The target is an adhesin from Photorhabdus, possibly a single domain of it.

Target sequence: MLDQQAAKSNVVIDTNKVNYLFGRVTSGKHNTDRSTQMEQSMRRLGIPTDDKGAQYLMEHLSKVPKTQGNIVQVYTDKFGKYEVRESLLFGPSGKATKLETSFEIMPDGTRRFITTIPKEGKK

Starting binder: QLSREEKVERLFRLAARYGVNLSPEKKREIAAFISDEDDFFSVDPLAKSKNIRGFKASVDAVVFIVQNIISAVALQEALREEERGQ

Predicted complex (target, then binder):
Amino acid sequence: MLDQQAAKSNVVIDTNKVNYLFGRVTSGKHNTDRSTQMEQSMRRLGIPTDDKGAQYLMEHLSKVPKTQGNIVQVYTDKFGKYEVRESLLFGPSGKATKLETSFEIMPDGTRRFITTIPKEGKK
Amino acid sequence: QLSREEKVERLFRLAARYGVNLSPEKKREIAAFISDEDDFFSVDPLAKSKNIRGFKASVDAVVFIVQNIISAVALQEALREEERGQ
Repeated sequence: MLDQQAAKSNVVIDTNKVNYLFGRVTSGKHNTDRSTQMEQSMRRLGIPTDDKGAQYLMEHLSKVPKTQGNIVQVYTDKFGKYEVRESLLFGPSGKATKLETSFEIMPDGTRRFITTIPKEGKK
Repeated sequence: QLSREEKVERLFRLAARYGVNLSPEKKREIAAFISDEDDFFSVDPLAKSKNIRGFKASVDAVVFIVQNIISAVALQEALREEERGQ
């Protein structure tokens, strides 16, 4: 049911969040660790960490909620409802990484991008 | 224990089962593009057979994987043309 609703829904991705993951905006040690992890993954995949790479990643992320069968977690708290979806991102190097991407599920069914985490070297 | 070629062949069989019909030419392009050093297509059955099973694909997931590979090839070509055309 969530997958079918997501397939018909808008996906909203704030470019500032993608720029943060690419290390273009740094705000603290914990956030710096996250952007360093993503930058290393993008380098391994051969995805440039400029506007072209940001657009490439955003196009991938916009399709993630429209793909059925990739939800690995759903939870609700006092602020909203959220889902975590997994996907494979291939890059120009011919290599791939598994992304775990978090979206907020808005009341109208829109998926708002929260963050993504590359799972390289993990089971 | 699966080789890179066996993993790619299984991906194509799953894609065909779910309605993604690739020409032999496109299949060869994809197979030549994919790195065999990737954990996703690892040949280690103990540590990396989960990556093959992690392709417990819904119809859309297999389609998405093929589309993403095609997009990656397109980006590769664009970056190469930028280098040559400059």

Every structure and every change in binding described here is a computed prediction, not a measurement.

Q: What happens when the binder's loop residue Val43 goes to Glu, and Asn68 to Ser in helix 3?

A: The modelled interface holds about steady, and the starting design remains the incumbent. Position 43 has no lasting contact either way. Ser68 gives up Asn's packing against the target's Leu89 and Phe90 but keeps the hydrogen bond to Phe90's backbone.

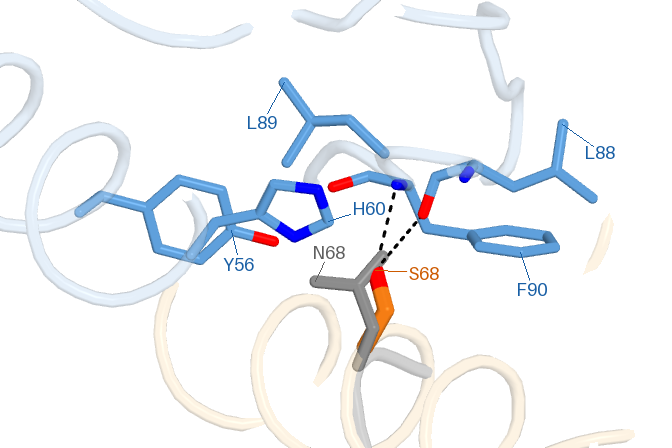
Asn68 to Ser, with the old side chain gray, the new one orange, and target residues including Leu89 and Phe90 blue. Only one of the repeated predictions is pictured each time, with dashes for its possible hydrogen bonds; the description keeps to bonds found in a majority of the models.

Q: What about Phe41 to Arg in a loop, with Leu75 to Glu in helix 3?

A: The modelled interface deteriorates sharply, and the binder cannot be placed reliably. Phe41 lay against the target's Phe90, and Leu75 against its Tyr56 and Pro92. These largely nonpolar surfaces probably compensate poorly for burying a charge.

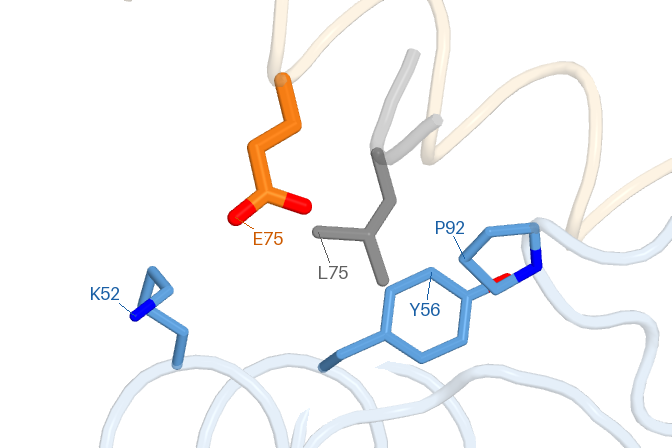
Leu75 to Glu, laid onto the earlier pose, with the target's Lys52, Tyr56 and Pro92.

Q: Suppose two helix 3 side chains shorten, Leu79 to Ala and Glu82 to Asp?

A: The modelled interface deteriorates. Asp82 keeps the salt bridge to the target's Lys52, but Ala79 loses leucine's contacts with the target's Pro48, Lys52 and Pro92, which is the likelier cost.

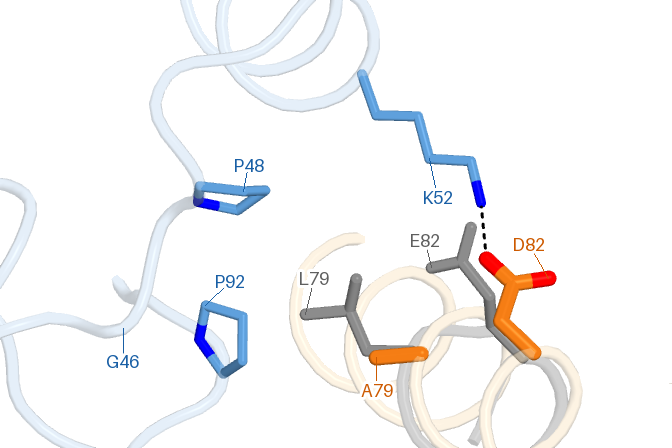
Leu79 to Ala and Glu82 to Asp, with the target's Pro48, Lys52 and Pro92.

Q: How does helix 3 take Phe64 to Ser and Ile69 to Gln?

A: The modelled interface deteriorates severely, leaving the pose uncertain. Phe64 covered the target's His60, Lys63, Val64 and Thr67, while Ile69 met its Phe90. Polar replacements presumably cannot supply that hydrophobic packing.

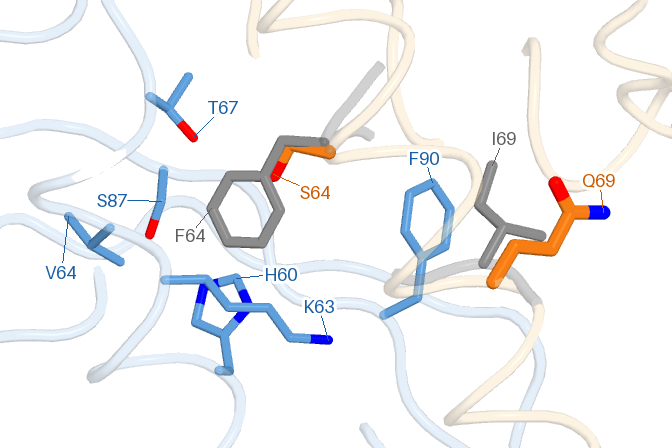
Phe64 to Ser and Ile69 to Gln, with the target's His60, Val64 and Phe90.

Q: What if Asn68 to Ser returns, now with Leu75 to Phe?

A: The modelled interface improves, and both mutations enter the incumbent. Phe75 keeps leucine's contacts with the target's Tyr56 and Pro92, and its broader ring also reaches Pro48 and Lys52. Ser68 only grazes the target, while the binder's Lys56 and Glu82 gain packing on the target's Gln68 and Lys52, respectively. Since Ser68 appeared in a neutral trial, Phe75 is the likelier contributor, though it is not tested alone.

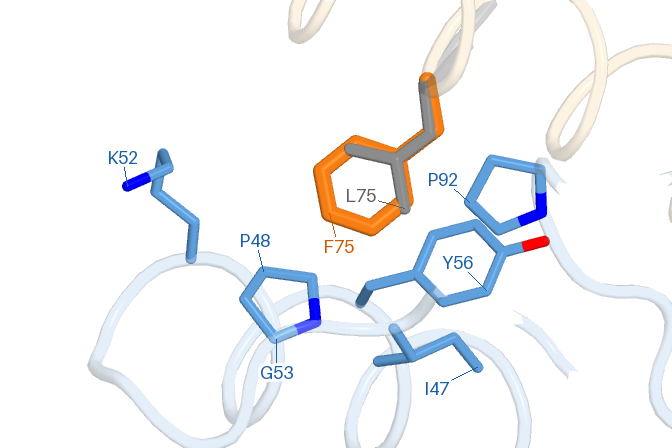
Leu75 to Phe, with the target's Pro48, Lys52, Tyr56 and Pro92.

Q: What follows from Asp60 to Glu and Leu79 to Lys, both in helix 3?

A: The modelled interface deteriorates steeply, with no dependable pose. Asp60 hydrogen-bonded to the backbone of the target's Gln68, a geometry that a longer side chain may upset. Lys79 would put a positive charge beside the target's Lys52, where leucine packed.

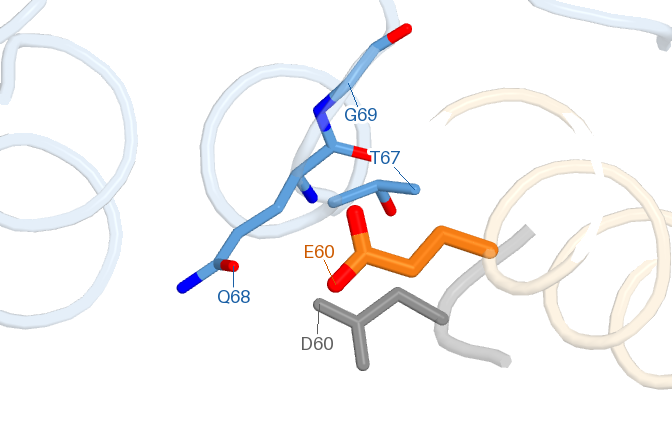
Asp60 to Glu, with the target's Thr67, Gln68 and Gly69.

Q: And Phe40 to Tyr in a loop, with Ser68 to Phe?

A: The modelled interface deteriorates greatly, and the binder's placement becomes unclear. Both old residues made only glancing contact, Ser68 with the target's Tyr56, His60, Leu88 and Phe90. A ring may not fit among those neighbours, although Tyr40's hydroxyl could also matter.

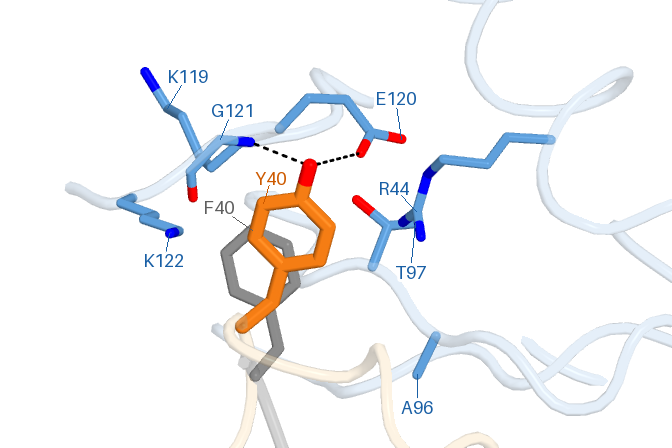
Phe40 to Tyr, with the target's Arg44, Ala96 and Glu120.

Q: How do two loop mutations, Phe40 to Glu and Ser49 to Tyr, fare?

A: The modelled interface improves, and both are carried forward. Ser49 had no stable partner, whereas Tyr49 rests against the target's Asn70, Glu86 and Ser87. The binder's Lys50 also gains contact with the target's Val72 and Glu86, despite nearing its like-charged Lys98. Position 40 trades faint contact with the target's Leu88 and Ala96 for a brush with Gly121. The added loop packing plausibly explains the gain, but neither mutation is isolated.

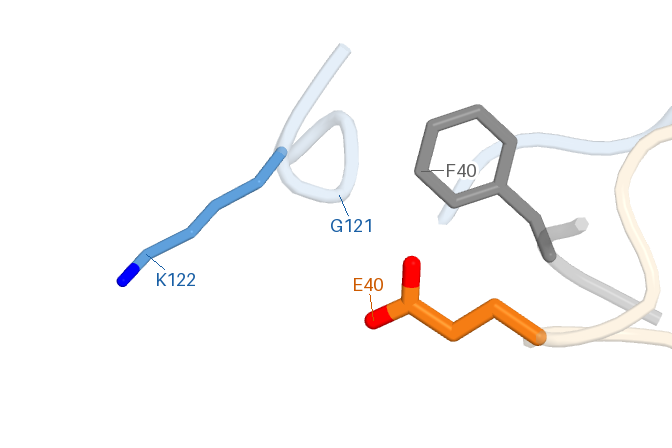
Phe40 to Glu, the old binder laid onto the new pose, with the target's Gly121 and Lys122.

Q: What comes of Lys56 to Phe and Phe75 to Trp in helix 3?

A: The modelled interface deteriorates sharply. Trp75 additionally reaches the target's Ile47 and Gly53, but Ala72 loses its backbone hydrogen bond to the target's Tyr56, and Leu79 leaves the target's Pro48 and Lys52. Phe56 only skims the target's Gln68, where lysine packed. The larger ring at 75 may gain contacts by displacing its neighbours.

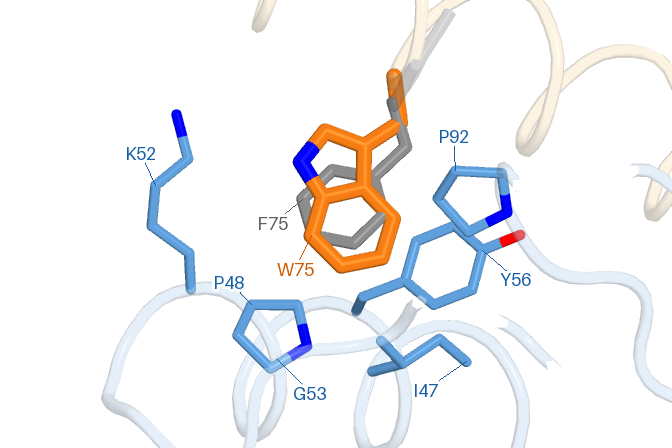
Phe75 to Trp, with the target's Ile47, Gly53 and Tyr56.

Q: Suppose Phe64 to Ser is paired with Ala72 to Pro in the same helix?

A: The modelled interface deteriorates drastically, and no trustworthy pose emerges. Serine removes the ring that spanned the target's His60 to Thr67. Proline tends to distort helices, here just where Ala72 met the target's Tyr56, Phe90 and Gly91. Either could suffice.

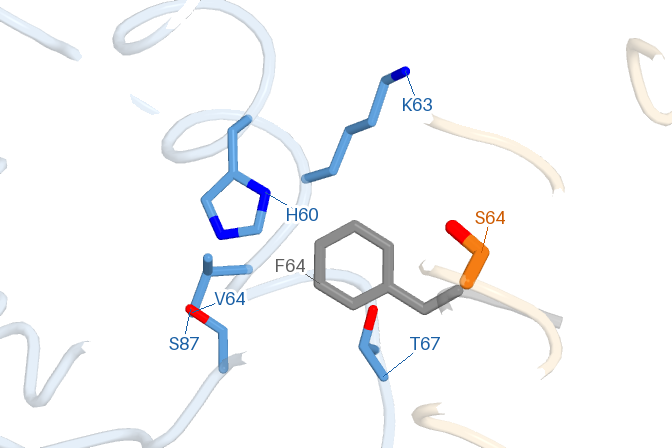
Phe64 to Ser, with the target's His60, Lys63, Val64 and Thr67.

Q: What about Phe33 to Met in helix 2, with Glu82 to Lys?

A: The modelled interface deteriorates severely. Met33 still touches the target's Pro92 and Gly94, but Lys82 turns a salt bridge with the target's Lys52 into a probably repulsive pairing. The binder's Tyr49 also loses its packing.

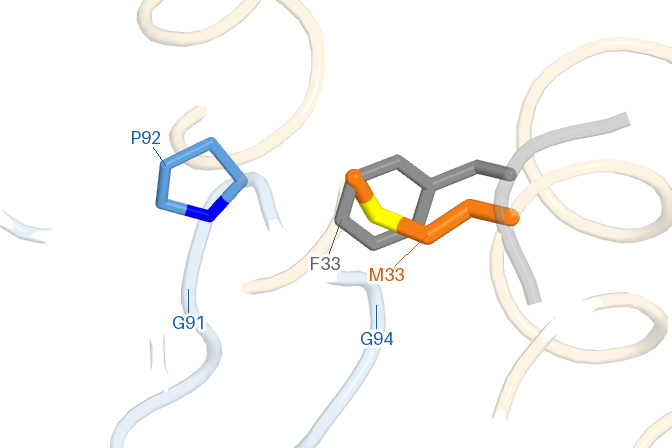
Phe33 to Met, with the target's Gly91, Pro92 and Gly94.

Q: How does helix 3 respond to Asp60 to Ser and Gln76 to Ile?

A: The modelled interface deteriorates greatly. Ser60 adds a hydrogen bond to the backbone of the target's Gln68, but Ile76, though still against the target's Pro92, cannot bond to its backbone as glutamine did. The binder's Glu37 also loses its salt bridge with the target's Lys95, and the binder's Tyr49 sheds some packing.

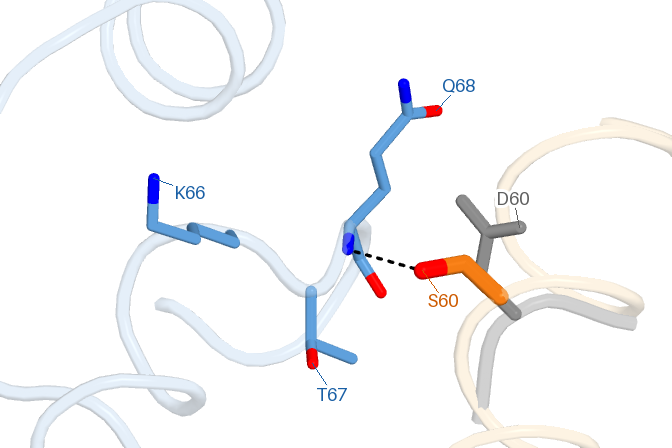
Asp60 to Ser, with the target's Lys66, Thr67 and Gln68.

Q: And Glu37 to Ala in a loop, with Ala57 to Lys in helix 3?

A: The modelled interface deteriorates. Lys57 keeps contact with the target's Gln68 and adds Gly69, but that apparently does not repay the loss of Glu37's salt bridge to the target's Lys95.

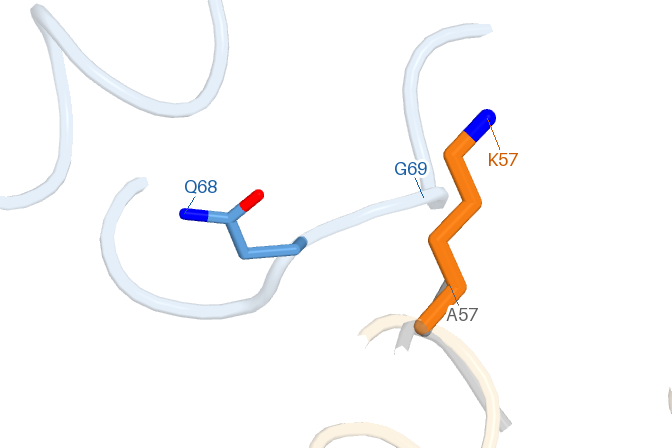
Ala57 to Lys, with the target's Gln68 and Gly69.

Q: What do Gln67 to Asp and Ala72 to Gly do in helix 3?

A: The modelled interface improves, giving a new incumbent. Gln67 had no persistent contact, while Asp67 forms a salt bridge with the target's Lys63. Gly72 surrenders packing on the target's Phe90 and Gly91 but keeps the backbone hydrogen bond to its Tyr56. The new charge pair is a reasonable explanation, though glycine may contribute.

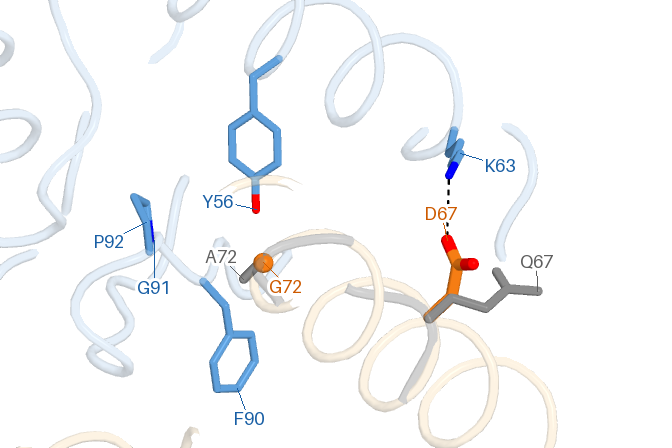
Ala72 to Gly and Gln67 to Asp, with the target's Tyr56, Lys63 and Phe90.

Q: What if two rings grow, Phe41 to Trp and Phe75 to Trp?

A: The modelled interface deteriorates steeply. Trp41 stays on the target's Phe90 and Trp75 adds its Ile47, but Asp67's salt bridge breaks, and Leu79 and Glu82 stop packing against the target's Lys52. Tryptophan at 75 again seems to unseat the helix.

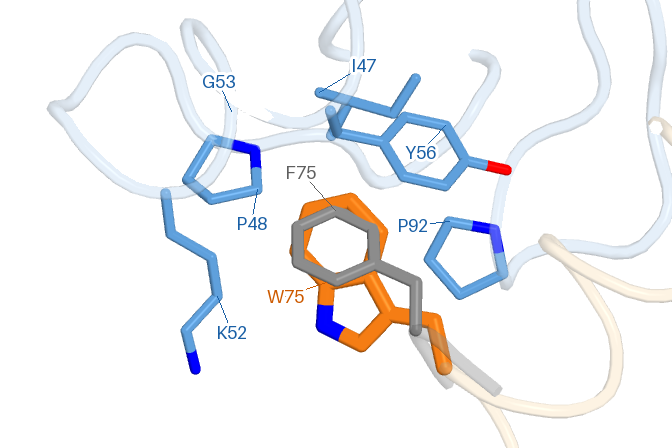
Phe75 to Trp, with the target's Ile47, Pro48 and Lys52.

Q: How about Phe33 to Tyr, with Leu46 to Gly in a loop?

A: The modelled interface deteriorates sharply. Tyr33 gains a hydrogen bond to the backbone of the target's Gly91 but leaves its Pro92, and Leu79 slips off the target's Lys52. Position 46 has no regular contact either way, though glycine might loosen the loop.

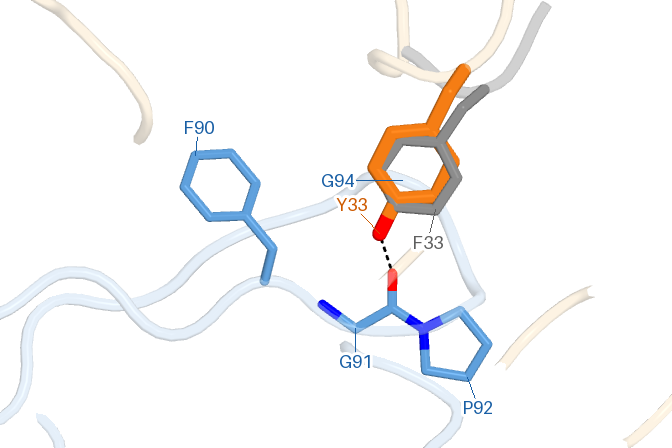
Phe33 to Tyr, with the target's Phe90, Gly91 and Pro92.

Q: And Phe33 to Tyr with the loop mutation Arg53 to Phe?

A: Again the modelled interface deteriorates greatly. Tyr33 bonds to the target's Gly91, this time keeping its Pro92 but leaving Phe90, and position 53 stays unengaged. Leu79 once more loses the target's Lys52. The repeat suggests, without proving, that the hydroxyl shifts the fit.

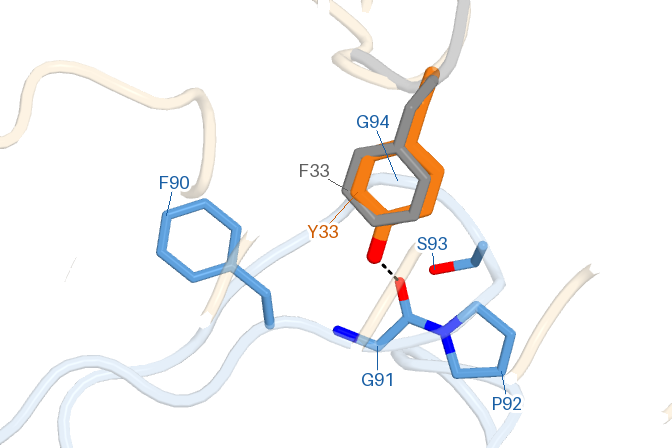
Phe33 to Tyr, with the target's Gly91, Pro92 and Gly94.

Q: What happens when Arg53 to Phe accompanies Lys26 to Arg in helix 2?

A: The modelled interface deteriorates severely. Position 26 makes no lasting contact, and Phe53 picks up the target's Gly69. Ser35 and Leu79 lose packing on the target's Gly94 and Lys52, respectively. These small shifts do not readily explain so large a drop.

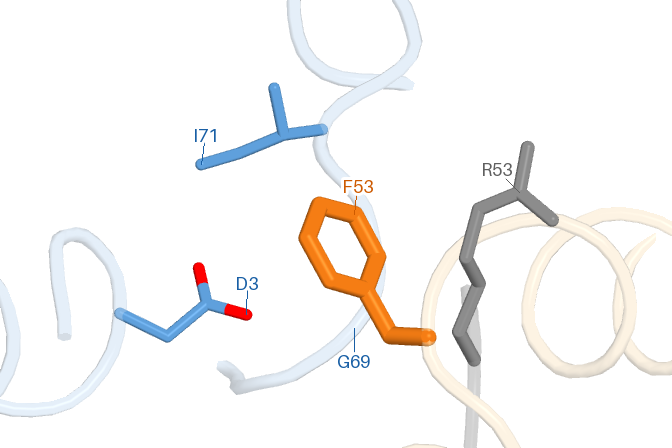
Arg53 to Phe, the old binder laid onto the new pose, with the target's Gly69 and Ile71.

Q: What about Lys48 to Asn in a loop, with Phe75 to Glu?

A: The modelled interface deteriorates drastically, leaving no reliable placement. Lys48 lay along the target's Leu88, and Phe75 sat among its Pro48, Lys52, Tyr56 and Pro92. As before, glutamate seems ill suited to that site, although Asn48 may share the blame.

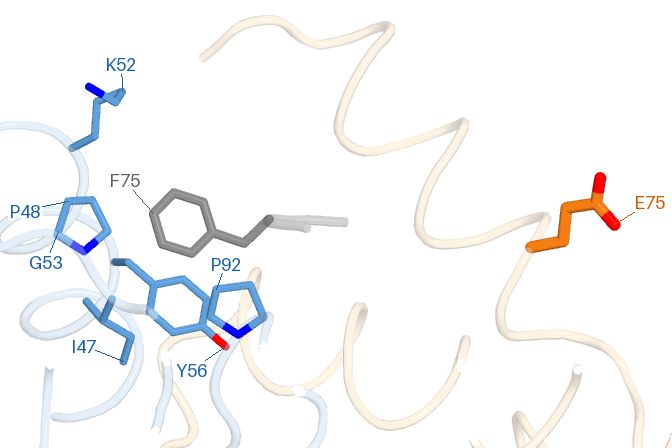
Phe75 to Glu, laid onto the earlier pose, with the target's Pro48, Tyr56 and Pro92.

The best design overall carries Phe40 to Glu, Ser49 to Tyr, Gln67 to Asp, Asn68 to Ser, Ala72 to Gly and Leu75 to Phe. Its modelled interface is confidently predicted and greatly improved over the start.

Final binder: QLSREEKVERLFRLAARYGVNLSPEKKREIAAFISDEDDEFSVDPLAKYKNIRGFKASVDAVVFIVDSIISGVAFQEALREEERGQ

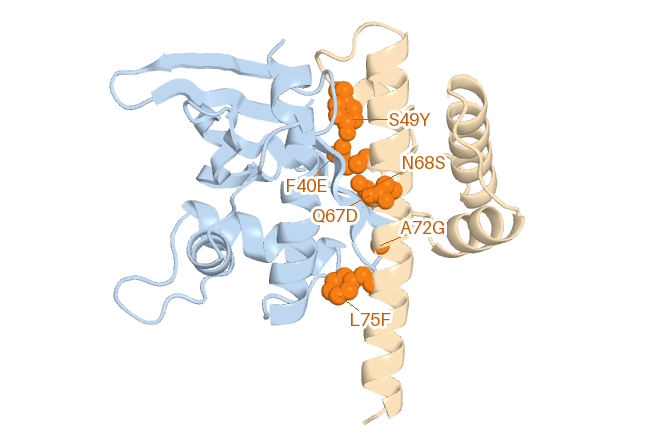
The final complex, with the target pale blue, the binder pale orange and the mutated side chains as orange spheres.

The predictions favor a binder whose helix 3 lays hydrophobic side chains across the target: Phe64 on the target's His60 and Val64, Ile65 and Ile69 on its Phe90, and Phe75 and Leu79 among its Pro48, Lys52 and Pro92. The binder's Phe33 and Phe41 add rings around the target's Phe90, and Tyr49 extends the interface to the target's Glu86 and Ser87. Small residues suit binder positions 68 and 72, and a hydrogen-bond donor suits 76. Acidic residues at 67 and 82, and probably 37, complement the target's lysines.

The predictions disfavor charge at binder positions 75 and 79, shrinking 64 or 79, lysine at 82, proline at 72, and the extra bulk of Trp75, Phe68 or Tyr33. Because every trial pairs two mutations, each of these preferences remains an inference.